# Mutating a minibinder against a LuxR-family regulator

The target was a two-component transcriptional regulator of the LuxR family from Geobacteraceae, possibly a single domain of it.

Target sequence: MRKIKTILMSDQILVRQCLWVLLEKAPELDLAAQLDFAATELEEVLELHSDLVIIDPDSSDIDGSDTIRSLVSGTFPAKALILSGRAEPKRVADLLNAGASGFVPKSSPVDELLWAVKAVTGNGFYLPPELDAVVRRKGSTWSAAQPQQVILTPREHDIMVLLAQGKSSRAVSEQLLISVKTVEAHRAHIMKKLGLSGMAALAKYALRAGFIPLD

Starting binder sequence: NEEKKEILQALLRWLRQFYRFIINEEDRETIVTYAIFAFKVILRYFEELGISEEFREKLKERKDSLENMSADEIKAVFLEVEKLIEKEIEE

The predicted pose of the binder on its target:
Amino acid sequence: MRKIKTILMSDQILVRQCLWVLLEKAPELDLAAQLDFAATELEEVLELHSDLVIIDPDSSDIDGSDTIRSLVSGTFPAKALILSGRAEPKRVADLLNAGASGFVPKSSPVDELLWAVKAVTGNGFYLPPELDAVVRRKGSTWSAAQPQQVILTPREHDIMVLLAQGKSSRAVSEQLLISVKTVEAHRAHIMKKLGLSGMAALAKYALRAGFIPLD
Amino acid sequence: NEEKKEILQALLRWLRQFYRFIINEEDRETIVTYAIFAFKVILRYFEELGISEEFREKLKERKDSLENMSADEIKAVFLEVEKLIEKEIEE
């Protein structure tokens, strides 16, 4: 059985080194390189002619979509598997539209990552069921499906994110150029729509859904 | 509820992808390795959704004895799970 030439890209050094050790247990993989995500020139990655690139973009300001597009469209196309703690449905949809073959949340157990590698390299595709439920394909395009029972307007979404970051109603009011009274009315509606009580619950929700970073 | 049905439909798509992978796999150790993972996923979602306590107990017993099951027996268990999920979606 021919081994799958695999590259691991991440700026989170401890994570990258731990992943390398775990992936060595998959006998179907030929682990060819582990690279920085942001500092590595794209041409350098393409010259390796890999079959699979596992990308952890979390610690970078650089959007992974351009890297994915280049990897999947070149003369020697690679499959891109994304490993990220930021699993917002819109972001996941954007990465899939860029050509990613799969997405694994960093909260997932090791067995899921190993399965995702197998699924992607077997000409398959991988999304965990919780993402598959909210990220939908129509034709050739992926989009984030909104839950039928939870619909935040664009304004409510912006307010939700800022409140989840710990900003006061006054700070949100000043940033979005709306009245404090309007912010507080939206907060009440957002909390009711999400079925949440208190700002700690909102922060926890937004963190788990990937709308805000851990820090 | 509708959220439960959406999650079940996603789980069904996941299970069908998994089943297509293993149906042509002949290496028993490979089938067992990934079957253990798949049972963990199915049990987690069944517990979270409150589905069929009796079947969950039976599936746990089968998971514990997977190493003693033939490849065909393992494949048959996943087909049974698929039909149960389909039934839950229809209800």

All structures and binding outcomes described here were predicted by computation, and none was measured in an assay.

## 1. R13K and F37V

The variant carrying R13K and F37V scored far below the starting design, which remained the reference. Binder R13, on helix 1, had formed a salt bridge with target D132, while F37, on helix 2, had rested against target D111, E112 and W115. The variant could not be placed reliably on the target. Lysine keeps arginine's charge but lacks its broad hydrogen-bonding tip, and valine cannot reach as far as a phenyl ring, so either change could have mattered.

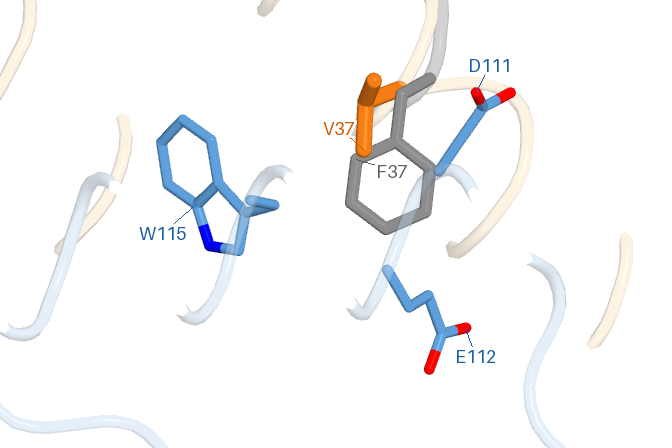
F37V beside target D111, E112 and W115, with the old side chain in gray, the new one in orange and target residues in blue. In every panel, a dashed line is a polar contact in that particular model; the discussion ignores those that don't recur across predictions.

## 2. V41T and E48Q

V41T and E48Q, both on helix 2, were predicted to strengthen binding, and this variant became the reference. Position 41 had no lasting contact before or after. E48 had none either, but Q48 lay against target I151, H157 and F211 and hydrogen-bonded to the backbone of target L152. A neutral amide plausibly suited this largely nonpolar patch better than a carboxylate, although V41T may also have contributed.

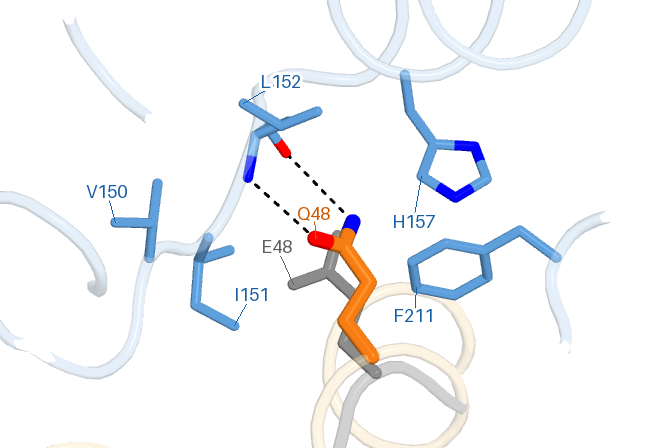
E48Q near target I151, L152, H157 and F211, with the old binder overlaid on the new pose.

## 3. E3Q and R44Y

With E3Q and R44Y, predicted affinity fell. Binder E3 had hydrogen-bonded to the target backbone at Q148 and Q149. Binder R44 had done so at target L152 while touching T153 and P154. Neither replacement held a contact. Elsewhere, binder E25 gained a salt bridge to target K118, and binder Y34 a hydrogen bond to the backbone of target L114, but these apparently did not compensate.

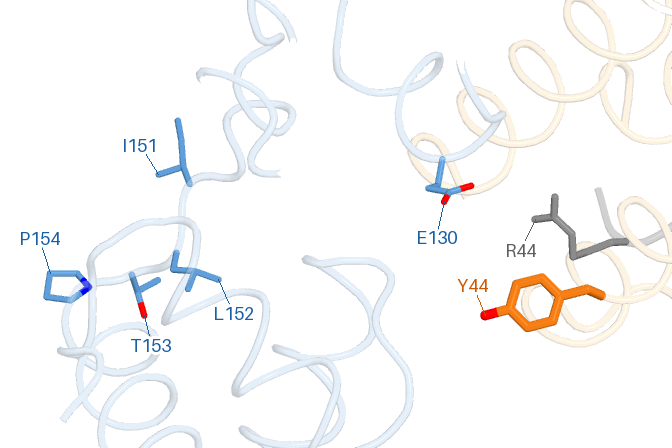
R44Y with target E130, L152, T153 and P154.

## 4. I7Q and W14F

The helix 1 mutations I7Q and W14F were predicted to impair binding. Q7 stayed against target I151 and added a hydrogen bond to the backbone of target Q149. F14 still met target Y126 and P129 but, lacking the indole nitrogen, made no hydrogen bond to Y126. Binder L11 also lost touch with target P129, and the polar contacts of binder R44 and Y45 rearranged. These mixed changes did not reveal which mutation was costly.

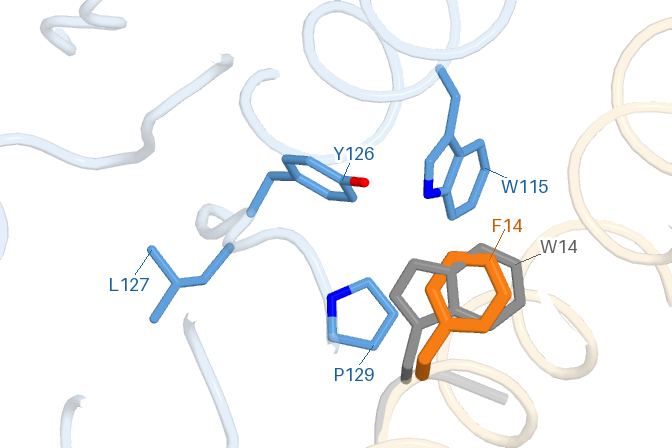
W14F among target W115, Y126, L127 and P129.

## 5. E6R and F18W

E6R with F18W scored below the reference. Reversing the charge at binder position 6 traded a salt bridge with target R136 for simple contact with target A133, and may have brought like charges together. Binder W18 leaned on target W115 just as F18 had, so its extra bulk found no new partner. The lost salt bridge offered one explanation and crowding at position 18 another.

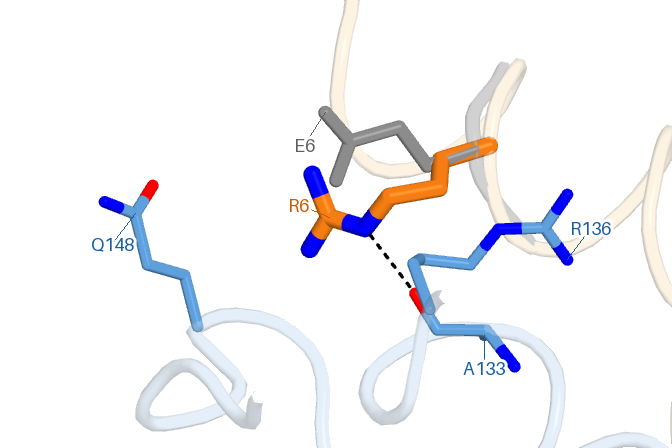
E6R near target A133, R136 and Q148.

## 6. Q17R and F37K

Q17R and F37K were predicted to weaken binding severely. Binder Q17 had hydrogen-bonded to the backbone of target F125, and F37 had covered target D111, E112 and W115. No dependable bound arrangement emerged for the variant. Lysine might seem a natural partner for two acidic residues, but it cannot supply a flat aromatic face. That loss, or the longer, charged arginine at position 17, could have disrupted the fit.

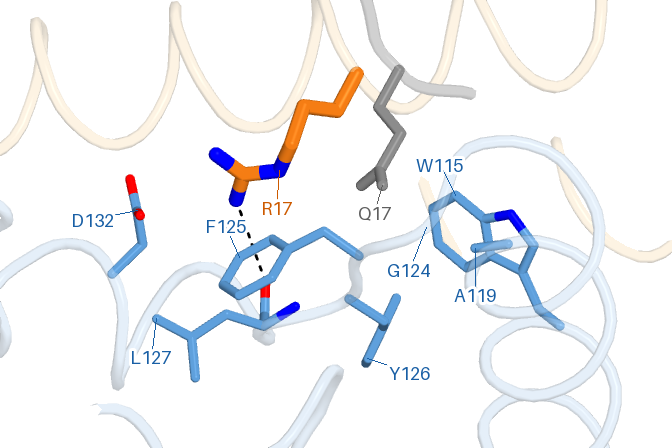
Q17R surrounded by target residues including W115, F125, Y126 and D132.

## 7. Q9E and F18V

Predicted affinity rose with Q9E and F18V, and both were carried forward in a new reference. Binder position 9 engaged the target in neither form. V18 kept the contact with target W115, while binder W14 lost its hydrogen bond to target Y126. The contacts did not explain the gain, though a smaller residue may have fitted more comfortably against W115.

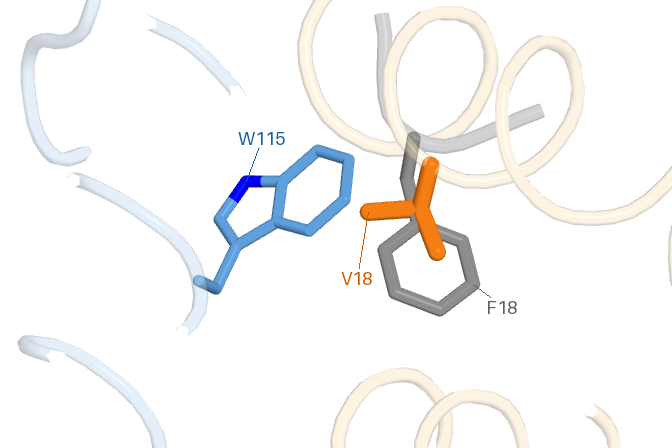
F18V next to target W115.

## 8. L59V and L79A

L59V and L79A left predicted binding about the same and were not kept. These positions, on binder helices 3 and 4, had no persistent contact with the target in either design. The binder shifted, and its R44 gained contact with target P109 and a salt bridge to target E112. New contacts in a model thus did not guarantee a better outcome.

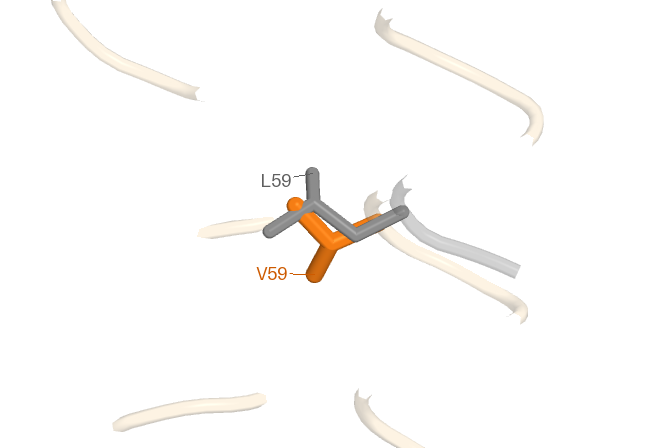
L59V, with the old binder overlaid on the new pose and no target residue close enough to draw.

## 9. W14I and Q48M

W14I and Q48M were predicted to diminish binding. Binder I14 still reached target P129 but no longer Y126, suggesting that a branched aliphatic side chain could not span what the ring had covered. M48 lost all of Q48's contacts with target I151, L152, H157 and F211, including the backbone hydrogen bond, for which methionine is poorly equipped. Both losses were plausible causes.

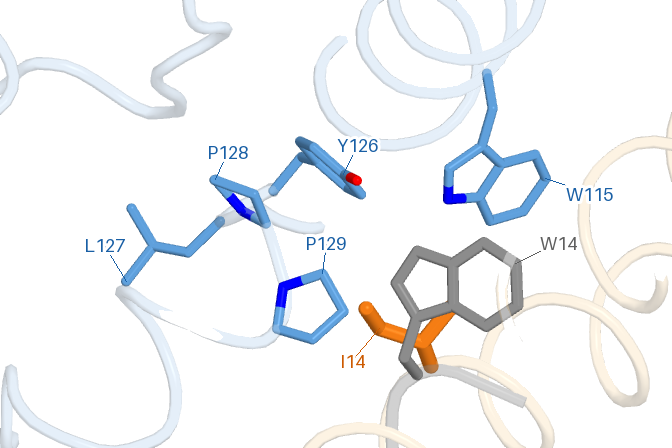
W14I with target W115, Y126, L127, P128 and P129.

## 10. W14F and T33F

W14F and T33F were predicted to improve binding, and the variant became the reference. Binder F14 preserved contact with target Y126 and P129. On helix 2, where T33 had lacked a stable partner, F33 reached target D111 and L114. The binder also moved, and its E3 formed a salt bridge with target R208.

W14F had also appeared in variant 4, with the opposite outcome. Its companion mutation or the changed reference probably made the difference, and the added nonpolar surface of F33 was a reasonable candidate.

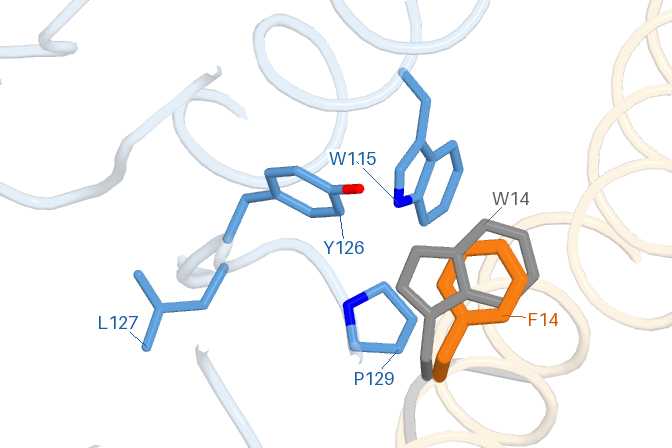
W14F beside target W115, Y126, L127 and P129.

## 11. E6D and Y45M

E6D with Y45M scored about level with the reference, which was retained. Binder E6 by now only grazed target A133, whereas D6 formed a salt bridge with target R136. M45 stayed against target E130 but gave up tyrosine's hydrogen bonds to it and its contact with target P129. Binder T41 and R44 picked up contacts with P129 and E130, respectively, so gains and losses may have cancelled.

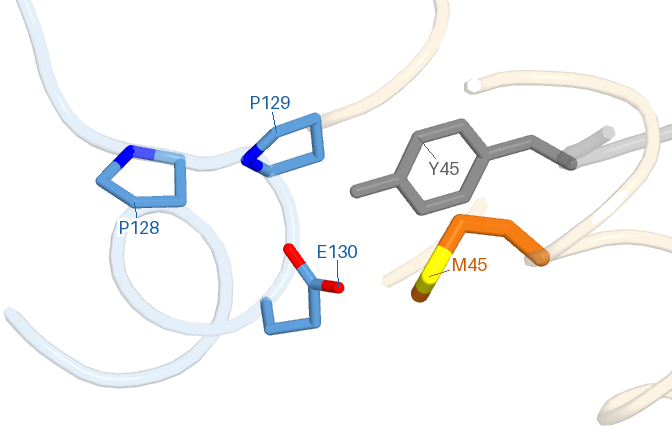
Y45M near target P128, P129 and E130.

## 12. R13A and F37L

Predicted affinity fell sharply with R13A and F37L, and the variant had no trustworthy position on the target. Alanine could not replace the salt bridge from binder R13 to target D132. Leucine, though hydrophobic, lacked the ring that F37 had laid against target D111, E112 and W115. Three different replacements of F37 had now accompanied large losses, which pointed to a need for that ring, although each came with a second interface mutation.

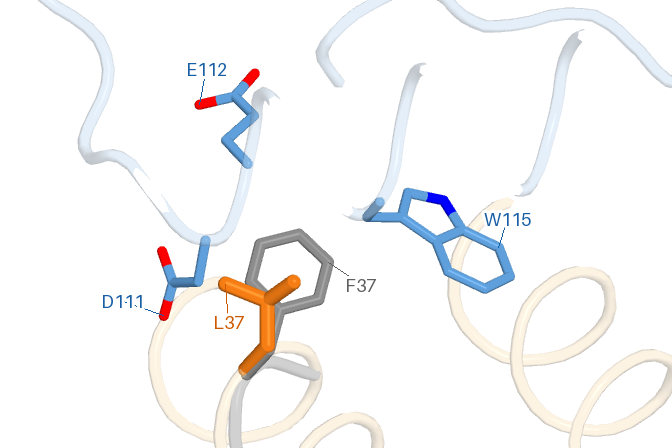
F37L beside target D111, E112 and W115, with the variant overlaid on the earlier design's pose.

## 13. E3M and Y34F

E3M and Y34F made little difference to predicted binding and were not adopted. Binder M3 exchanged the salt bridge with target R208 for contact with target V134. F34 kept tyrosine's contacts with target W115 and K118 and added L114. Neither the salt bridge nor the tyrosine hydroxyl therefore seemed essential.

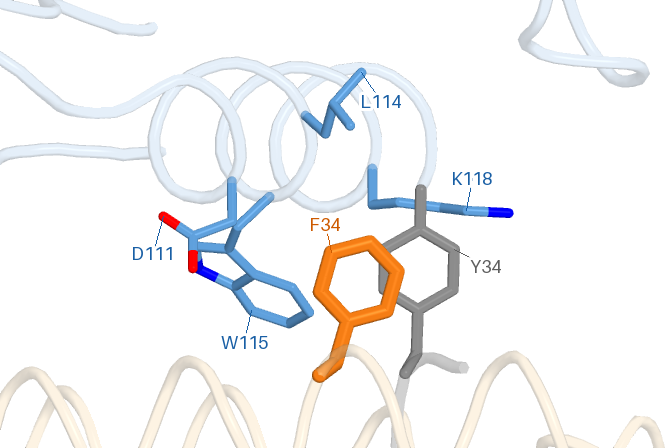
Y34F among target D111, L114, W115 and K118.

## 14. F33I and Y34N

The neighbouring mutations F33I and Y34N were predicted to weaken binding. Binder I33 no longer reached target D111 or L114, and N34 only brushed target W115 and K118. Binder Q17 gained a hydrogen bond to W115, but E3 lost its salt bridge and Y45 its bond to the backbone of target E130. Removing two adjacent rings probably left too little of helix 2 against the target helix.

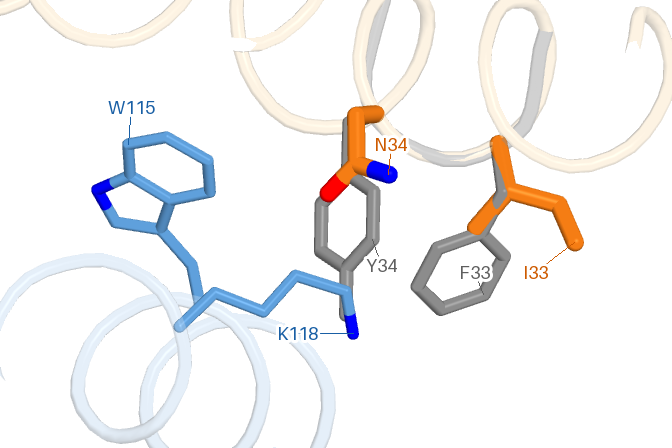
Y34N and F33I near target W115 and K118, with the old binder overlaid on the new pose.

## 15. E3I and A10W

The variant with E3I and A10W scored far below the reference. Binder A10 had nestled against target P129, D132 and A133. W10 touched target P128, P129 and D132 and hydrogen-bonded to the backbone of L127, but the binder was displaced. Its L11 left P129, and its F14 moved from target Y126 and P129 to W115. Binder I3 met target Q149 in place of R208. Since variant 13 had tolerated losing E3, the likelier cause was tryptophan wedged into a space suited to a methyl group.

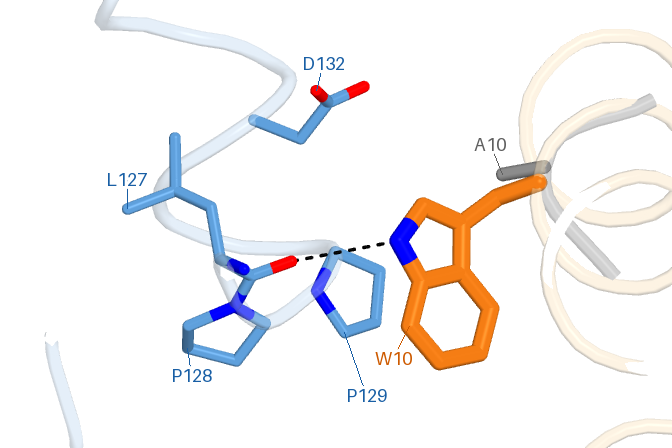
A10W with target L127, P128, P129 and D132, with the old binder overlaid on the new pose.

## 16. Y34G and K40N

Y34G and K40N were predicted to impair binding greatly. Binder G34 kept only a glancing contact with target W115, and neutral N40 lost lysine's salt bridge to target D111. The binder shifted, its Q17 leaving W115 and switching its backbone hydrogen bond from target F125 to L127. Losing a ring and a charge pair together probably loosened the hold of helix 2, and flexible glycine may have destabilized the helix itself.

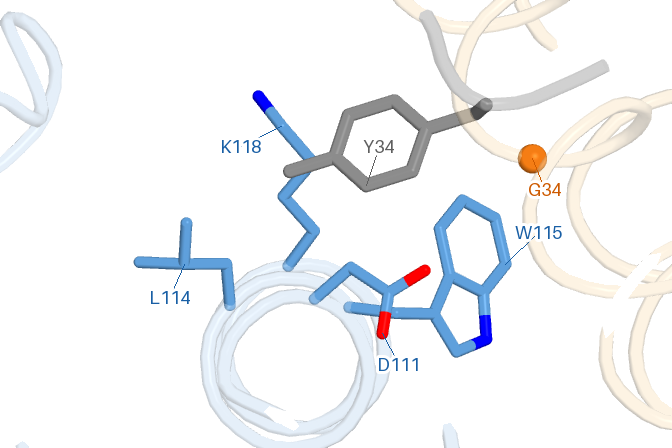
Y34G beside target D111, L114, W115 and K118.

## 17. A10R and L11K

With A10R and L11K, predicted affinity fell steeply. Binder A10 and L11 had both rested on target P129, with A10 also meeting target D132 and A133. No reliable complex was obtained for the variant. Long, charged side chains presumably fitted poorly around the nonpolar proline ring, even with acidic D132 nearby.

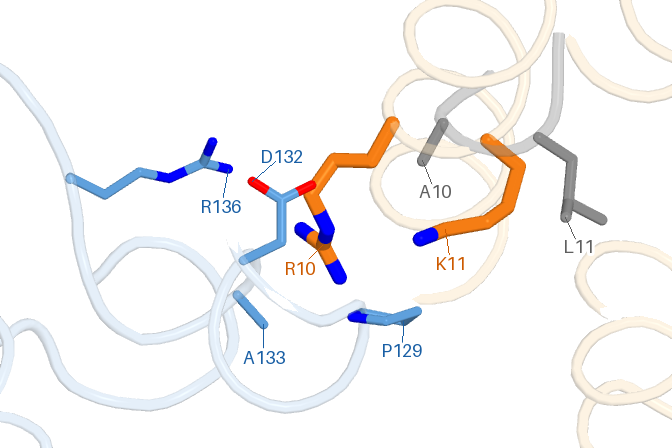
A10R and L11K near target P129, D132, A133 and R136.

## The final design and what the predictions favored

The best design was variant 10, which carried Q9E, W14F, F18V, T33F, V41T and E48Q. It scored far above the starting design, and its interface was predicted with confidence.

Final binder sequence: NEEKKEILEALLRFLRQVYRFIINEEDRETIVFYAIFAFKTILRYFEQLGISEEFREKLKERKDSLENMSADEIKAVFLEVEKLIEKEIEE

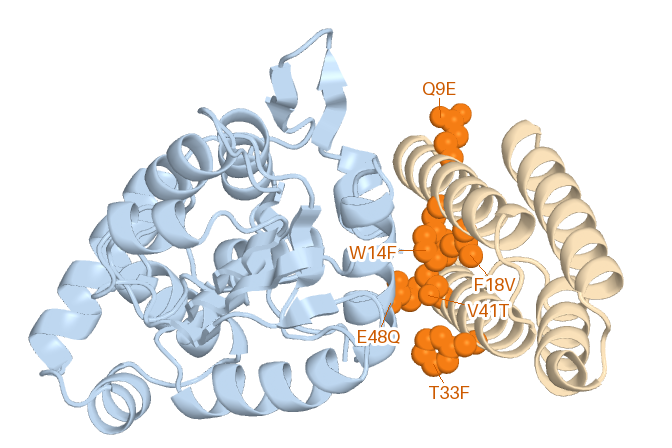
The final complex, with the target in pale blue, the binder in pale orange and side chains that differ from the start as orange spheres.

On binder helix 1, the predictions favored a close fit around target Y126 and P129, with small A10, hydrophobic L11 and an aromatic ring at position 14. Binder R13 paired with target D132, and Q17 bonded to the backbone of target F125. Compact V18 sufficed against target W115, alongside binder F21.

On helix 2, they favored aromatic residues at positions 33, 34 and 37 against the target helix bearing D111, L114, W115 and K118, with binder K40 balancing D111. Binder Y45 met target P129 and E130, but this position tolerated change, as did 3 and 6. The early contacts of binder Q48 were absent from the final interface.

Because mutations came in pairs, these preferences remained inferences. Within that limit, the predictions argued against bulky or charged residues at binder position 10, charge at 11, replacing R13, Q17 or F37, and stripping the ring from position 34.